Student: The target is 2-phospho-L-lactate guanylyltransferase from Steroidobacteraceae.

Target sequence: MATQAIVALKHPDRAKSRLSAQLTAQSRRELYFRMAGHVLKTLLRTESIATVAVATASDEVARFASELGAAAIDLYVDLGTRAAYQQAIAIHRPGGALLLINGDLPFLQPEDVELLSRDRDDIVIAPDRHGRGTNALWCRTPGMIEPLFGEDSFKRHCVAARATGITPRIVKTLGLGFDVDDPRDLELIGRSGVARPSLHS

Starting minibinder sequence: MREPTEEESSLFYEFILYLHKRGIPLKNKDHFIEVLKKFLIEVGEDPDDEELLELFWEEFKEDFAKQKYFVQ

The predicted pose of the binder on its target:
Amino acid sequence: MATQAIVALKHPDRAKSRLSAQLTAQSRRELYFRMAGHVLKTLLRTESIATVAVATASDEVARFASELGAAAIDLYVDLGTRAAYQQAIAIHRPGGALLLINGDLPFLQPEDVELLSRDRDDIVIAPDRHGRGTNALWCRTPGMIEPLFGEDSFKRHCVAARATGITPRIVKTLGLGFDVDDPRDLELIGRSGVARPSLHS
Amino acid sequence: MREPTEEESSLFYEFILYLHKRGIPLKNKDHFIEVLKKFLIEVGEDPDDEELLELFWEEFKEDFAKQKYFVQ
Repeated sequence: MATQAIVALKHPDRAKSRLSAQLTAQSRRELYFRMAGHVLKTLLRTESIATVAVATASDEVARFASELGAAAIDLYVDLGTRAAYQQAIAIHRPGGALLLINGDLPFLQPEDVELLSRDRDDIVIAPDRHGRGTNALWCRTPGMIEPLFGEDSFKRHCVAARATGITPRIVKTLGLGFDVDDPRDLELIGRSGVARPSLHS
Repeated sequence: MREPTEEESSLFYEFILYLHKRGIPLKNKDHFIEVLKKFLIEVGEDPDDEELLELFWEEFKEDFAKQKYFVQ
């Protein structure tokens, strides 16, 4: 199944703001582009992915994507990830299987992406490692469910899928589940000494 | 089997990352539990929490065992 992938990327100056106590603005930008570049390169070399596009309101990000061989979908305004995907779909008008996938997945591998599309699936959801958010949403047909990225989106995507009569397939891998967004994530990738909260705290 | 809490799920992924970084080839469930106990000690969690050990095995078996973690 040939899949069209869209990656929504925030403005680099506003990205990873939850890390501002640990990293300088320049270090946050470097981390942002390194992870986004890794995700885009991974998608571009993944056999099931026919096209890769970046949804962005930033000319800098659009140029970055183009230099890597991805298309750019120029958003009018950056209103957050949910709105970015909604705008991108409206502008790009994808005609086949659609993958919406986040750009902050440093362990993503082509094998992870191949798990997101199989002949028998209609909706596939990859949660973040907390089981709270969504790092990837694959739909056989665009618009089967509305993209609901954001707080508690894993549950909301599951509910939306079931409301259409479809039981979504849930895919969990290291590469799909591990996004970098807060100080604990920096510790896990070896960039910070921030202590892990106890299971019993 | 109950669902893991958000914190347990995050810790489980830390364990998967631990396996990944070390390239540890797992032999079987007993070996999985042995390695998991070592990890729990290293991160300051209870290595004898039998409920947690079984929860992590079930999560691993369900979603990760078919990936490249076992010998062969």

Tutor: Every structure and outcome here is computed, so the verdicts reflect predicted interfaces rather than measured affinities.

Student: The first trial puts tyrosine in place of the binder's Asp63. What happens?

Tutor: Predicted binding is improved. From the binder's third helix, aspartate rests against the target's Lys172. Tyrosine keeps that contact and reaches the target's Ile170, while the binder's Gln67 settles against the target's Thr173. The larger ring plausibly covers nonpolar surface that aspartate cannot. This design becomes the template, the one we build on and compare against.

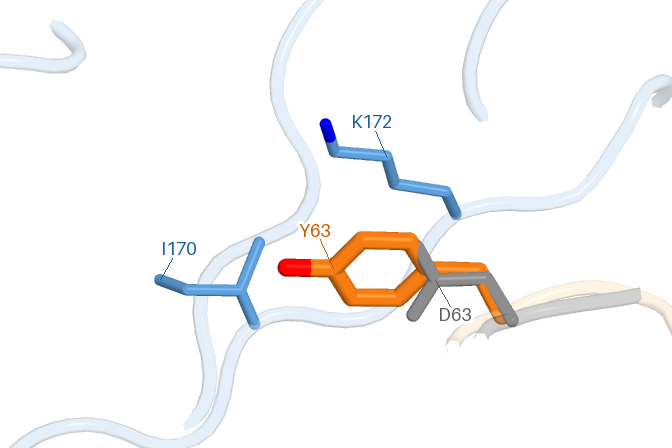
Tyrosine in place of Asp63 near the target's Ile170 and Lys172, with the old side chain gray, the new one orange and target residues blue. Only one of the repeated predictions is pictured each time, with dashes for its possible hydrogen bonds; only those that persist from model to model count as bonds in the text.

Student: What about asparagine in place of Ser9, with phenylalanine in place of Tyr69?

Tutor: The pair is predicted to be damaging, so the template stays. In the binder's first helix, Ser9 hydrogen-bonds to the backbone of the target's Arg129; asparagine bonds to that of neighboring His130 instead. Phenylalanine lacks the hydroxyl of the binder's Tyr69, and the bond from that loop position to the target's Leu174 backbone disappears. Either mutation could be responsible.

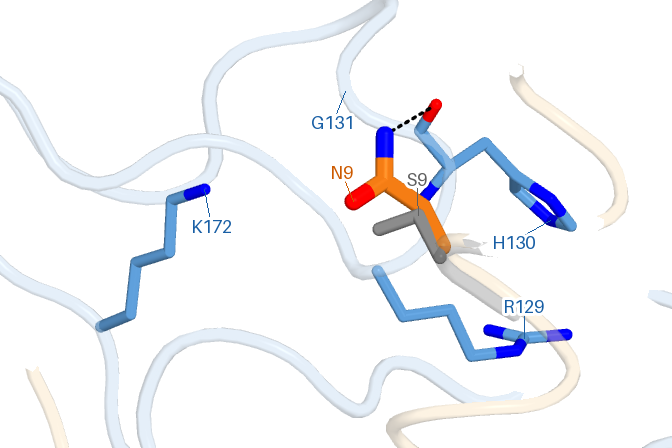
Asparagine in place of Ser9, with the target's Arg129, His130, Gly131 and Lys172.

Student: And phenylalanine in place of Pro4, plus isoleucine in place of Val71?

Tutor: Predicted binding is reduced, and neither is kept. Both positions lie in binder loops, without steady target contact before or after. The binder's Lys21 loses its hydrogen bond to the target's Leu188 backbone, but the contacts offer no clear explanation.

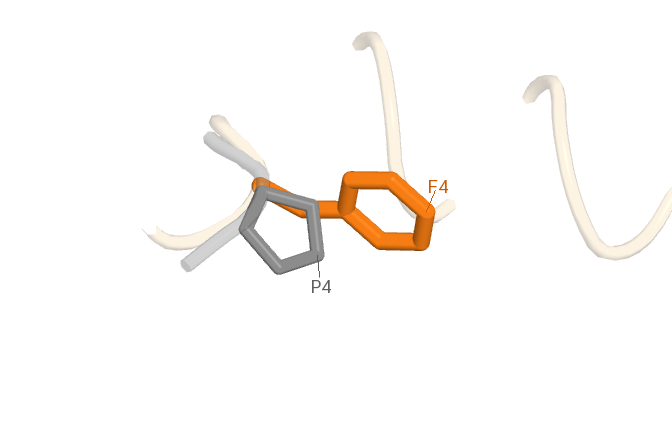
Phenylalanine in place of Pro4, with no target residue close enough to draw.

Student: Next comes serine in place of Glu6, with leucine in place of Lys21.

Tutor: This combination is predicted to be advantageous, and both mutations enter the template. Both sit in the binder's first helix. Glu6 forms a salt bridge with the target's Arg132; serine instead hydrogen-bonds to that arginine and the target's His130 backbone, lying against both residues. Leu21 gives up lysine's bond to the target's Leu188 and makes no steady contact. This trial alone cannot divide the credit.

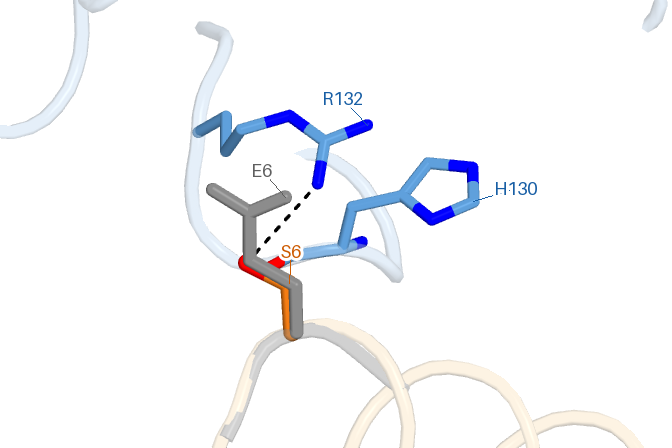
Serine in place of Glu6, beside the target's His130 and Arg132.

Student: How does isoleucine in place of Leu52 fare?

Tutor: It is predicted to be tolerated, with no gain, so leucine stays. From the binder's third helix, leucine touches the target's Leu199, while isoleucine has no steady partner. That nonpolar contact seems dispensable.

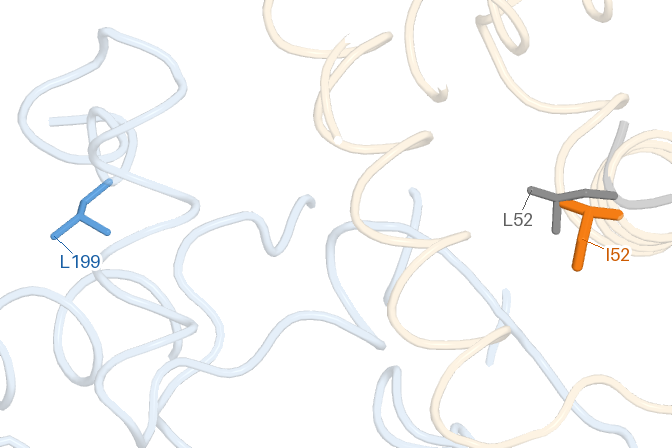
Isoleucine in place of Leu52, near the target's Leu199.

Student: What does tryptophan in place of Phe70 do?

Tutor: It improves predicted binding and joins the template. Neither ring, in the loop at the binder's end, touches the target steadily, so the contacts do not explain the gain.

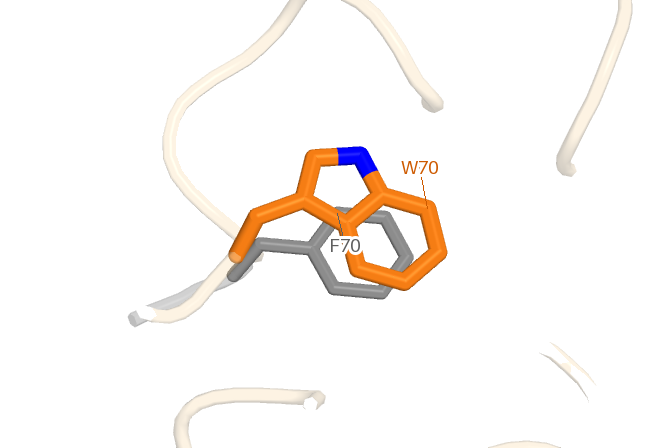
Tryptophan in place of Phe70, with no target residue close enough to draw.

Student: What follows from isoleucine in place of Tyr63?

Tutor: Predicted binding is greatly reduced, and tyrosine stays. Isoleucine still meets the target's Lys172 but no longer its Ile170. The binder's Gln67 also loses a hydrogen bond to the Lys172 backbone, and a new contact between the binder's Tyr13 and the target's Leu174 does not compensate. The shorter, branched side chain probably lacks the reach.

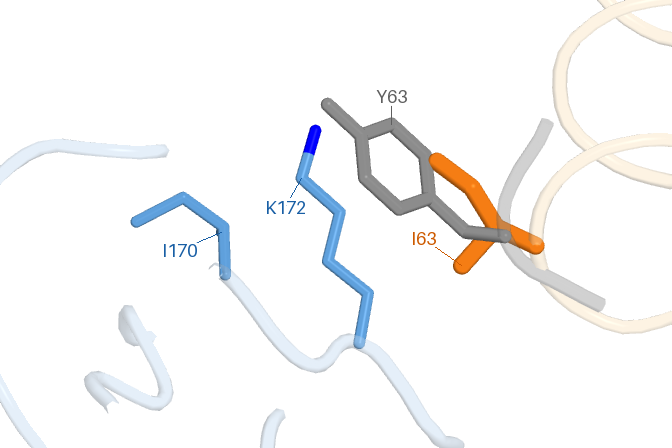
Isoleucine in place of Tyr63, with the target's Ile170 and Lys172.

Student: And phenylalanine in place of Tyr63, together with isoleucine in place of Glu7?

Tutor: They are predicted to be severely damaging, so both are dropped. Despite its ring, phenylalanine also keeps the target's Lys172 and loses Ile170. Position 7, in the binder's first helix, has no steady contact either way. Tyrosine's hydroxyl may add reach or position the ring, but the accompanying mutation prevents a firm conclusion.

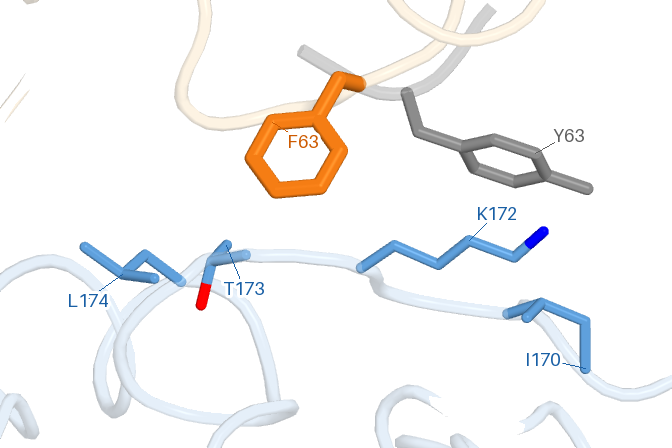
Phenylalanine in place of Tyr63, with the target's Ile170, Lys172, Thr173 and Leu174.

Student: Suppose glutamate returns in place of Ser6.

Tutor: Predicted binding is essentially unchanged, and the template keeps serine. The salt bridge with the target's Arg132 comes back, while serine's hydrogen bonds and its contact with the target's His130 go. The arrangements seem interchangeable. That hints that the binder's Leu21 contributed to the earlier paired gain, though it is never tested alone.

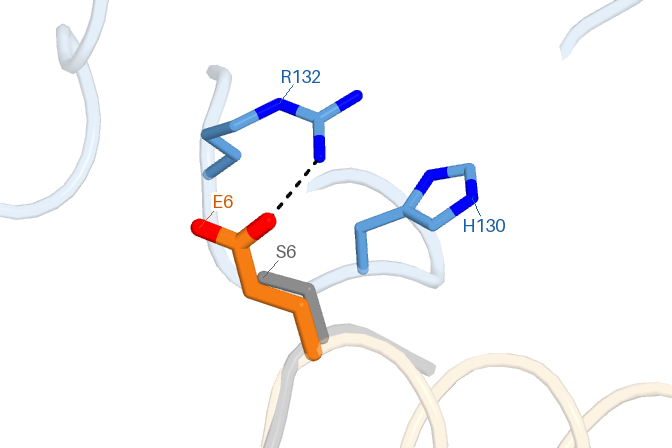
Glutamate in place of Ser6, beside the target's His130 and Arg132.

Student: What about asparagine in place of Glu45?

Tutor: The mutation is predicted to be tolerated but is not adopted. This binder loop residue contacts the target's Leu199 in the starting design, but has no steady partner in the template. Neither does asparagine, so removing the charge apparently costs little.

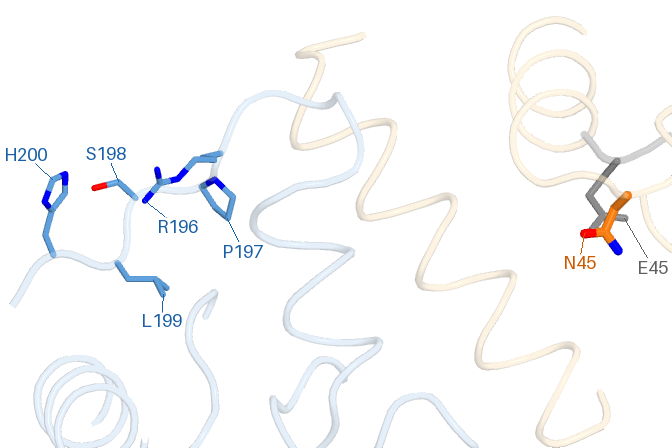
Asparagine in place of Glu45, near the target's Arg196 through His200.

Student: And methionine in place of Tyr63?

Tutor: Predicted binding is sharply reduced, leaving the template as it is. Methionine touches the target's Lys172 and Thr173 but misses Ile170. The binder's Phe64 loses its hold on Lys172 and Thr173, and the binder's Gln67 loses its bond to the Lys172 backbone. A flexible chain seems unable to support this patch as tyrosine does.

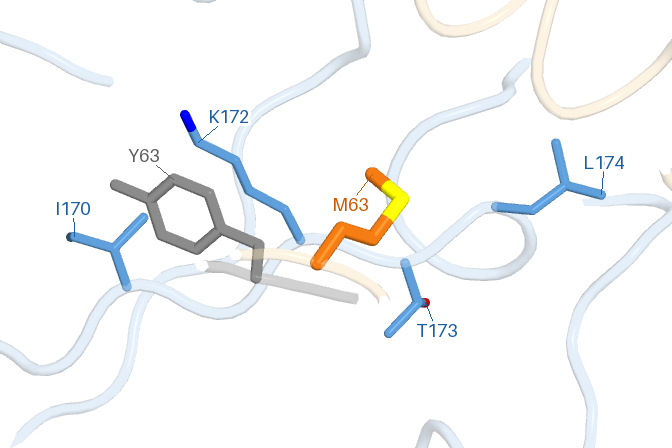
Methionine in place of Tyr63, with the target's Ile170, Lys172, Thr173 and Leu174.

Student: How about aspartate in place of Glu45?

Tutor: Predicted binding is about the same, so glutamate stays. Unlike glutamate, the shorter aspartate lies against the target's Ser198 and hydrogen-bonds to it and to the target's Leu199 backbone. Extra bonds need not help, perhaps because exposed polar groups bond just as well to water.

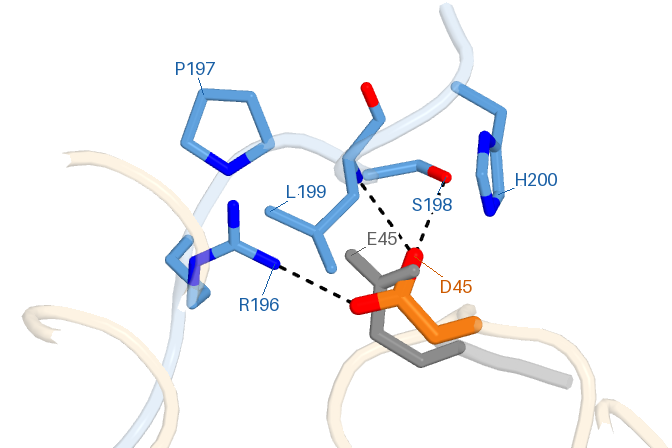
Aspartate in place of Glu45, near the target's Arg196 through His200.

Student: What happens with isoleucine in place of Phe64?

Tutor: It is predicted to be highly damaging and is discarded. From the binder's third helix, phenylalanine lies against the target's Lys172 and Thr173; isoleucine holds neither, and the binder shifts. Its Glu59 loses a salt bridge and its Gln67 a hydrogen bond, both with Lys172, while its Tyr63 leaves the target's Ile170 for Thr173. New contacts along the first helix do not make up for this. The broad ring probably helps seat the binder.

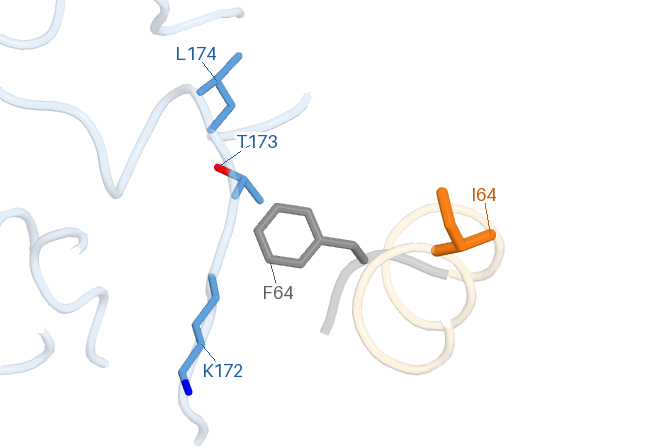
Isoleucine in place of Phe64, with the target's Lys172, Thr173 and Leu174.

Student: And methionine in place of Leu11?

Tutor: That is predicted to be tolerated, without earning a place in the template. In the starting design, this first-helix leucine touches the target's Arg196 and Leu199. By now it has no steady contact, nor does methionine, which fits the neutral result.

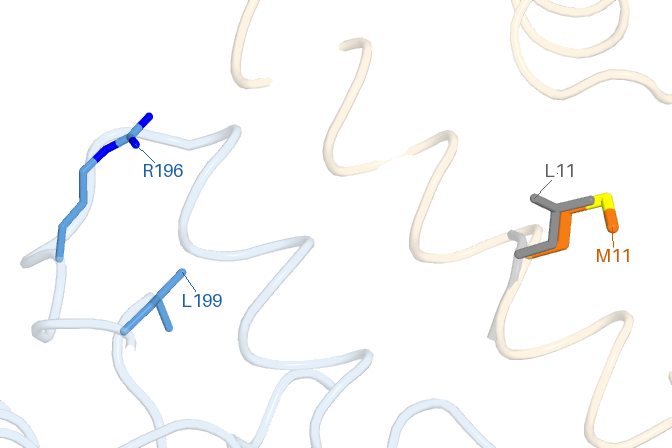
Methionine in place of Leu11, near the target's Arg196 and Leu199.

Student: What does glutamine in place of Tyr13 do?

Tutor: Predicted binding is drastically reduced, so tyrosine remains. Its ring extends from the binder's first helix onto the target's Arg129 and Gly177. With glutamine, the binder has no reliable modelled placement, so new contacts cannot be described. Glycine's lack of a side chain may leave room that a flat ring fills better than a slender polar chain.

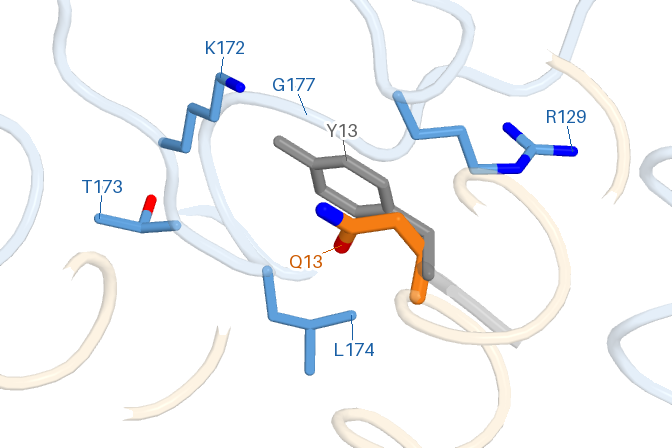
Glutamine in place of Tyr13, with the target's Arg129, Lys172, Thr173, Leu174 and Gly177.

Student: Now glutamine in place of Glu14, with threonine in place of Phe64?

Tutor: Together they are predicted to be very damaging, and neither carries forward. Gln14, in the binder's first helix, keeps the contact with the target's Leu188, adds Arg184 and hydrogen-bonds to Asp185. Thr64 touches the target's Val171 and Lys172 and bonds to the latter's backbone, but leaves Thr173. The binder shifts again: despite new contacts around the target's Thr173 and Leu174, its Tyr63 loses Ile170 and its Gln67 loses Lys172 and Thr173. The resemblance to the Ile64 variant points toward the missing ring, though Gln14 may contribute.

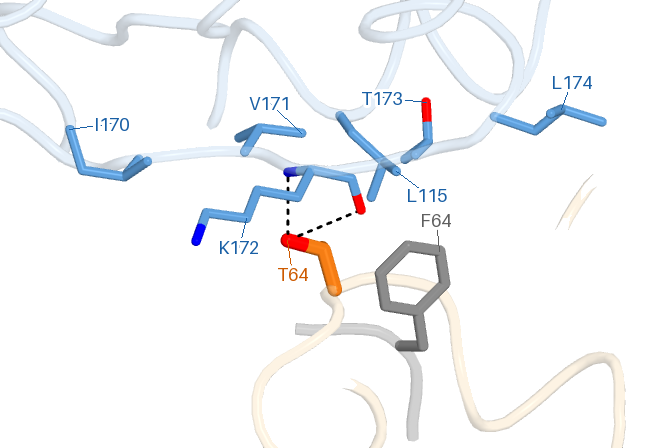
Threonine in place of Phe64, with the target's Leu115 and Ile170 through Leu174.

Student: How does methionine in place of Glu45 fare?

Tutor: Predicted binding is effectively unchanged, and the template stands. Like glutamate, this nonpolar side chain finds no steady partner. The binder's Leu17 loses contact with the target's Leu188, at no evident cost.

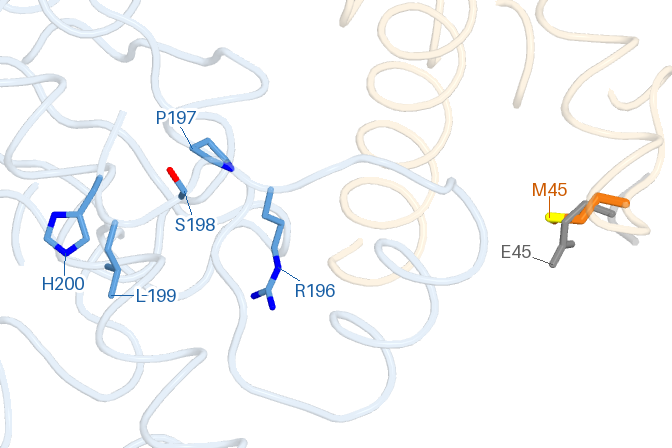
Methionine in place of Glu45, near the target's Arg196 through His200.

Student: And arginine in place of Glu45?

Tutor: It is predicted to be tolerated, with no advantage, so glutamate stays. Arginine makes no steady target contact either, and even reversing the charge seems to matter little here.

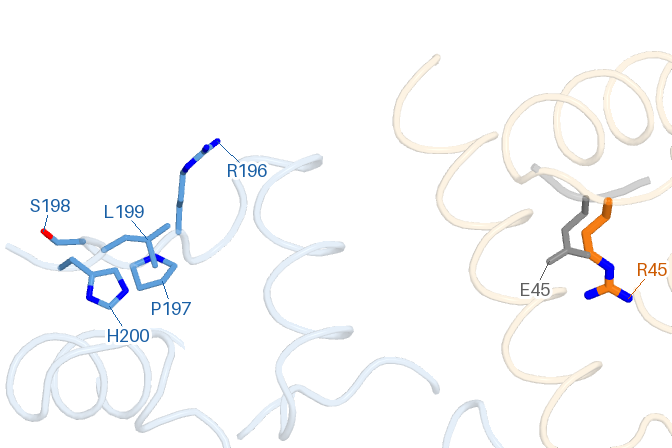
Arginine in place of Glu45, near the target's Arg196 through His200.

Student: Which design is best overall?

Tutor: The template carrying Ser6, Leu21, Tyr63 and Trp70. Its predicted binding is greatly improved over the start, and its interface is modelled with confidence.

Final sequence: MREPTSEESSLFYEFILYLHLRGIPLKNKDHFIEVLKKFLIEVGEDPDDEELLELFWEEFKEYFAKQKYWVQ

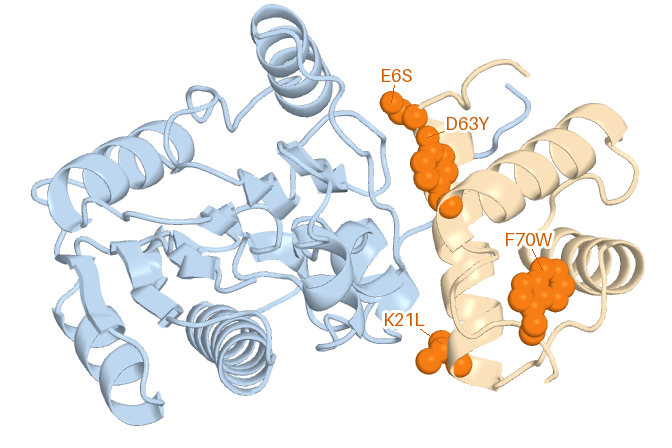
The final complex, with the target pale blue, the binder pale orange and side chains that differ from the start as orange spheres.

Student: What does this target want from a binder?

Tutor: The predictions favor aromatic side chains at three binder positions: Tyr13 against the target's Arg129 and Gly177, Tyr63 across Ile170 and Lys172, and Phe64 against Lys172 and Thr173. The binder's Glu59 and Gln67 add a salt bridge and a hydrogen bond at Lys172.

Along the binder's first helix, small polar Ser9 and Ser10 bond to the target's Arg129, and position 6 accepts serine or glutamate beside Arg132. The binder's Ile16 and His20 cover the target's Leu174, while its Leu17 fills a nonpolar patch of Phe107, Leu174, Phe178 and Leu188, though these three binder residues are never varied. Leu21 and Trp70 are worth keeping in the binder, even without contacts to explain why.

The predictions give little reason to pursue the target's tail around Leu199 from binder positions 11, 45 or 52. Above all, they argue against trading the rings at 13, 63 and 64 for smaller or more flexible side chains, and even phenylalanine at 63 is suspect.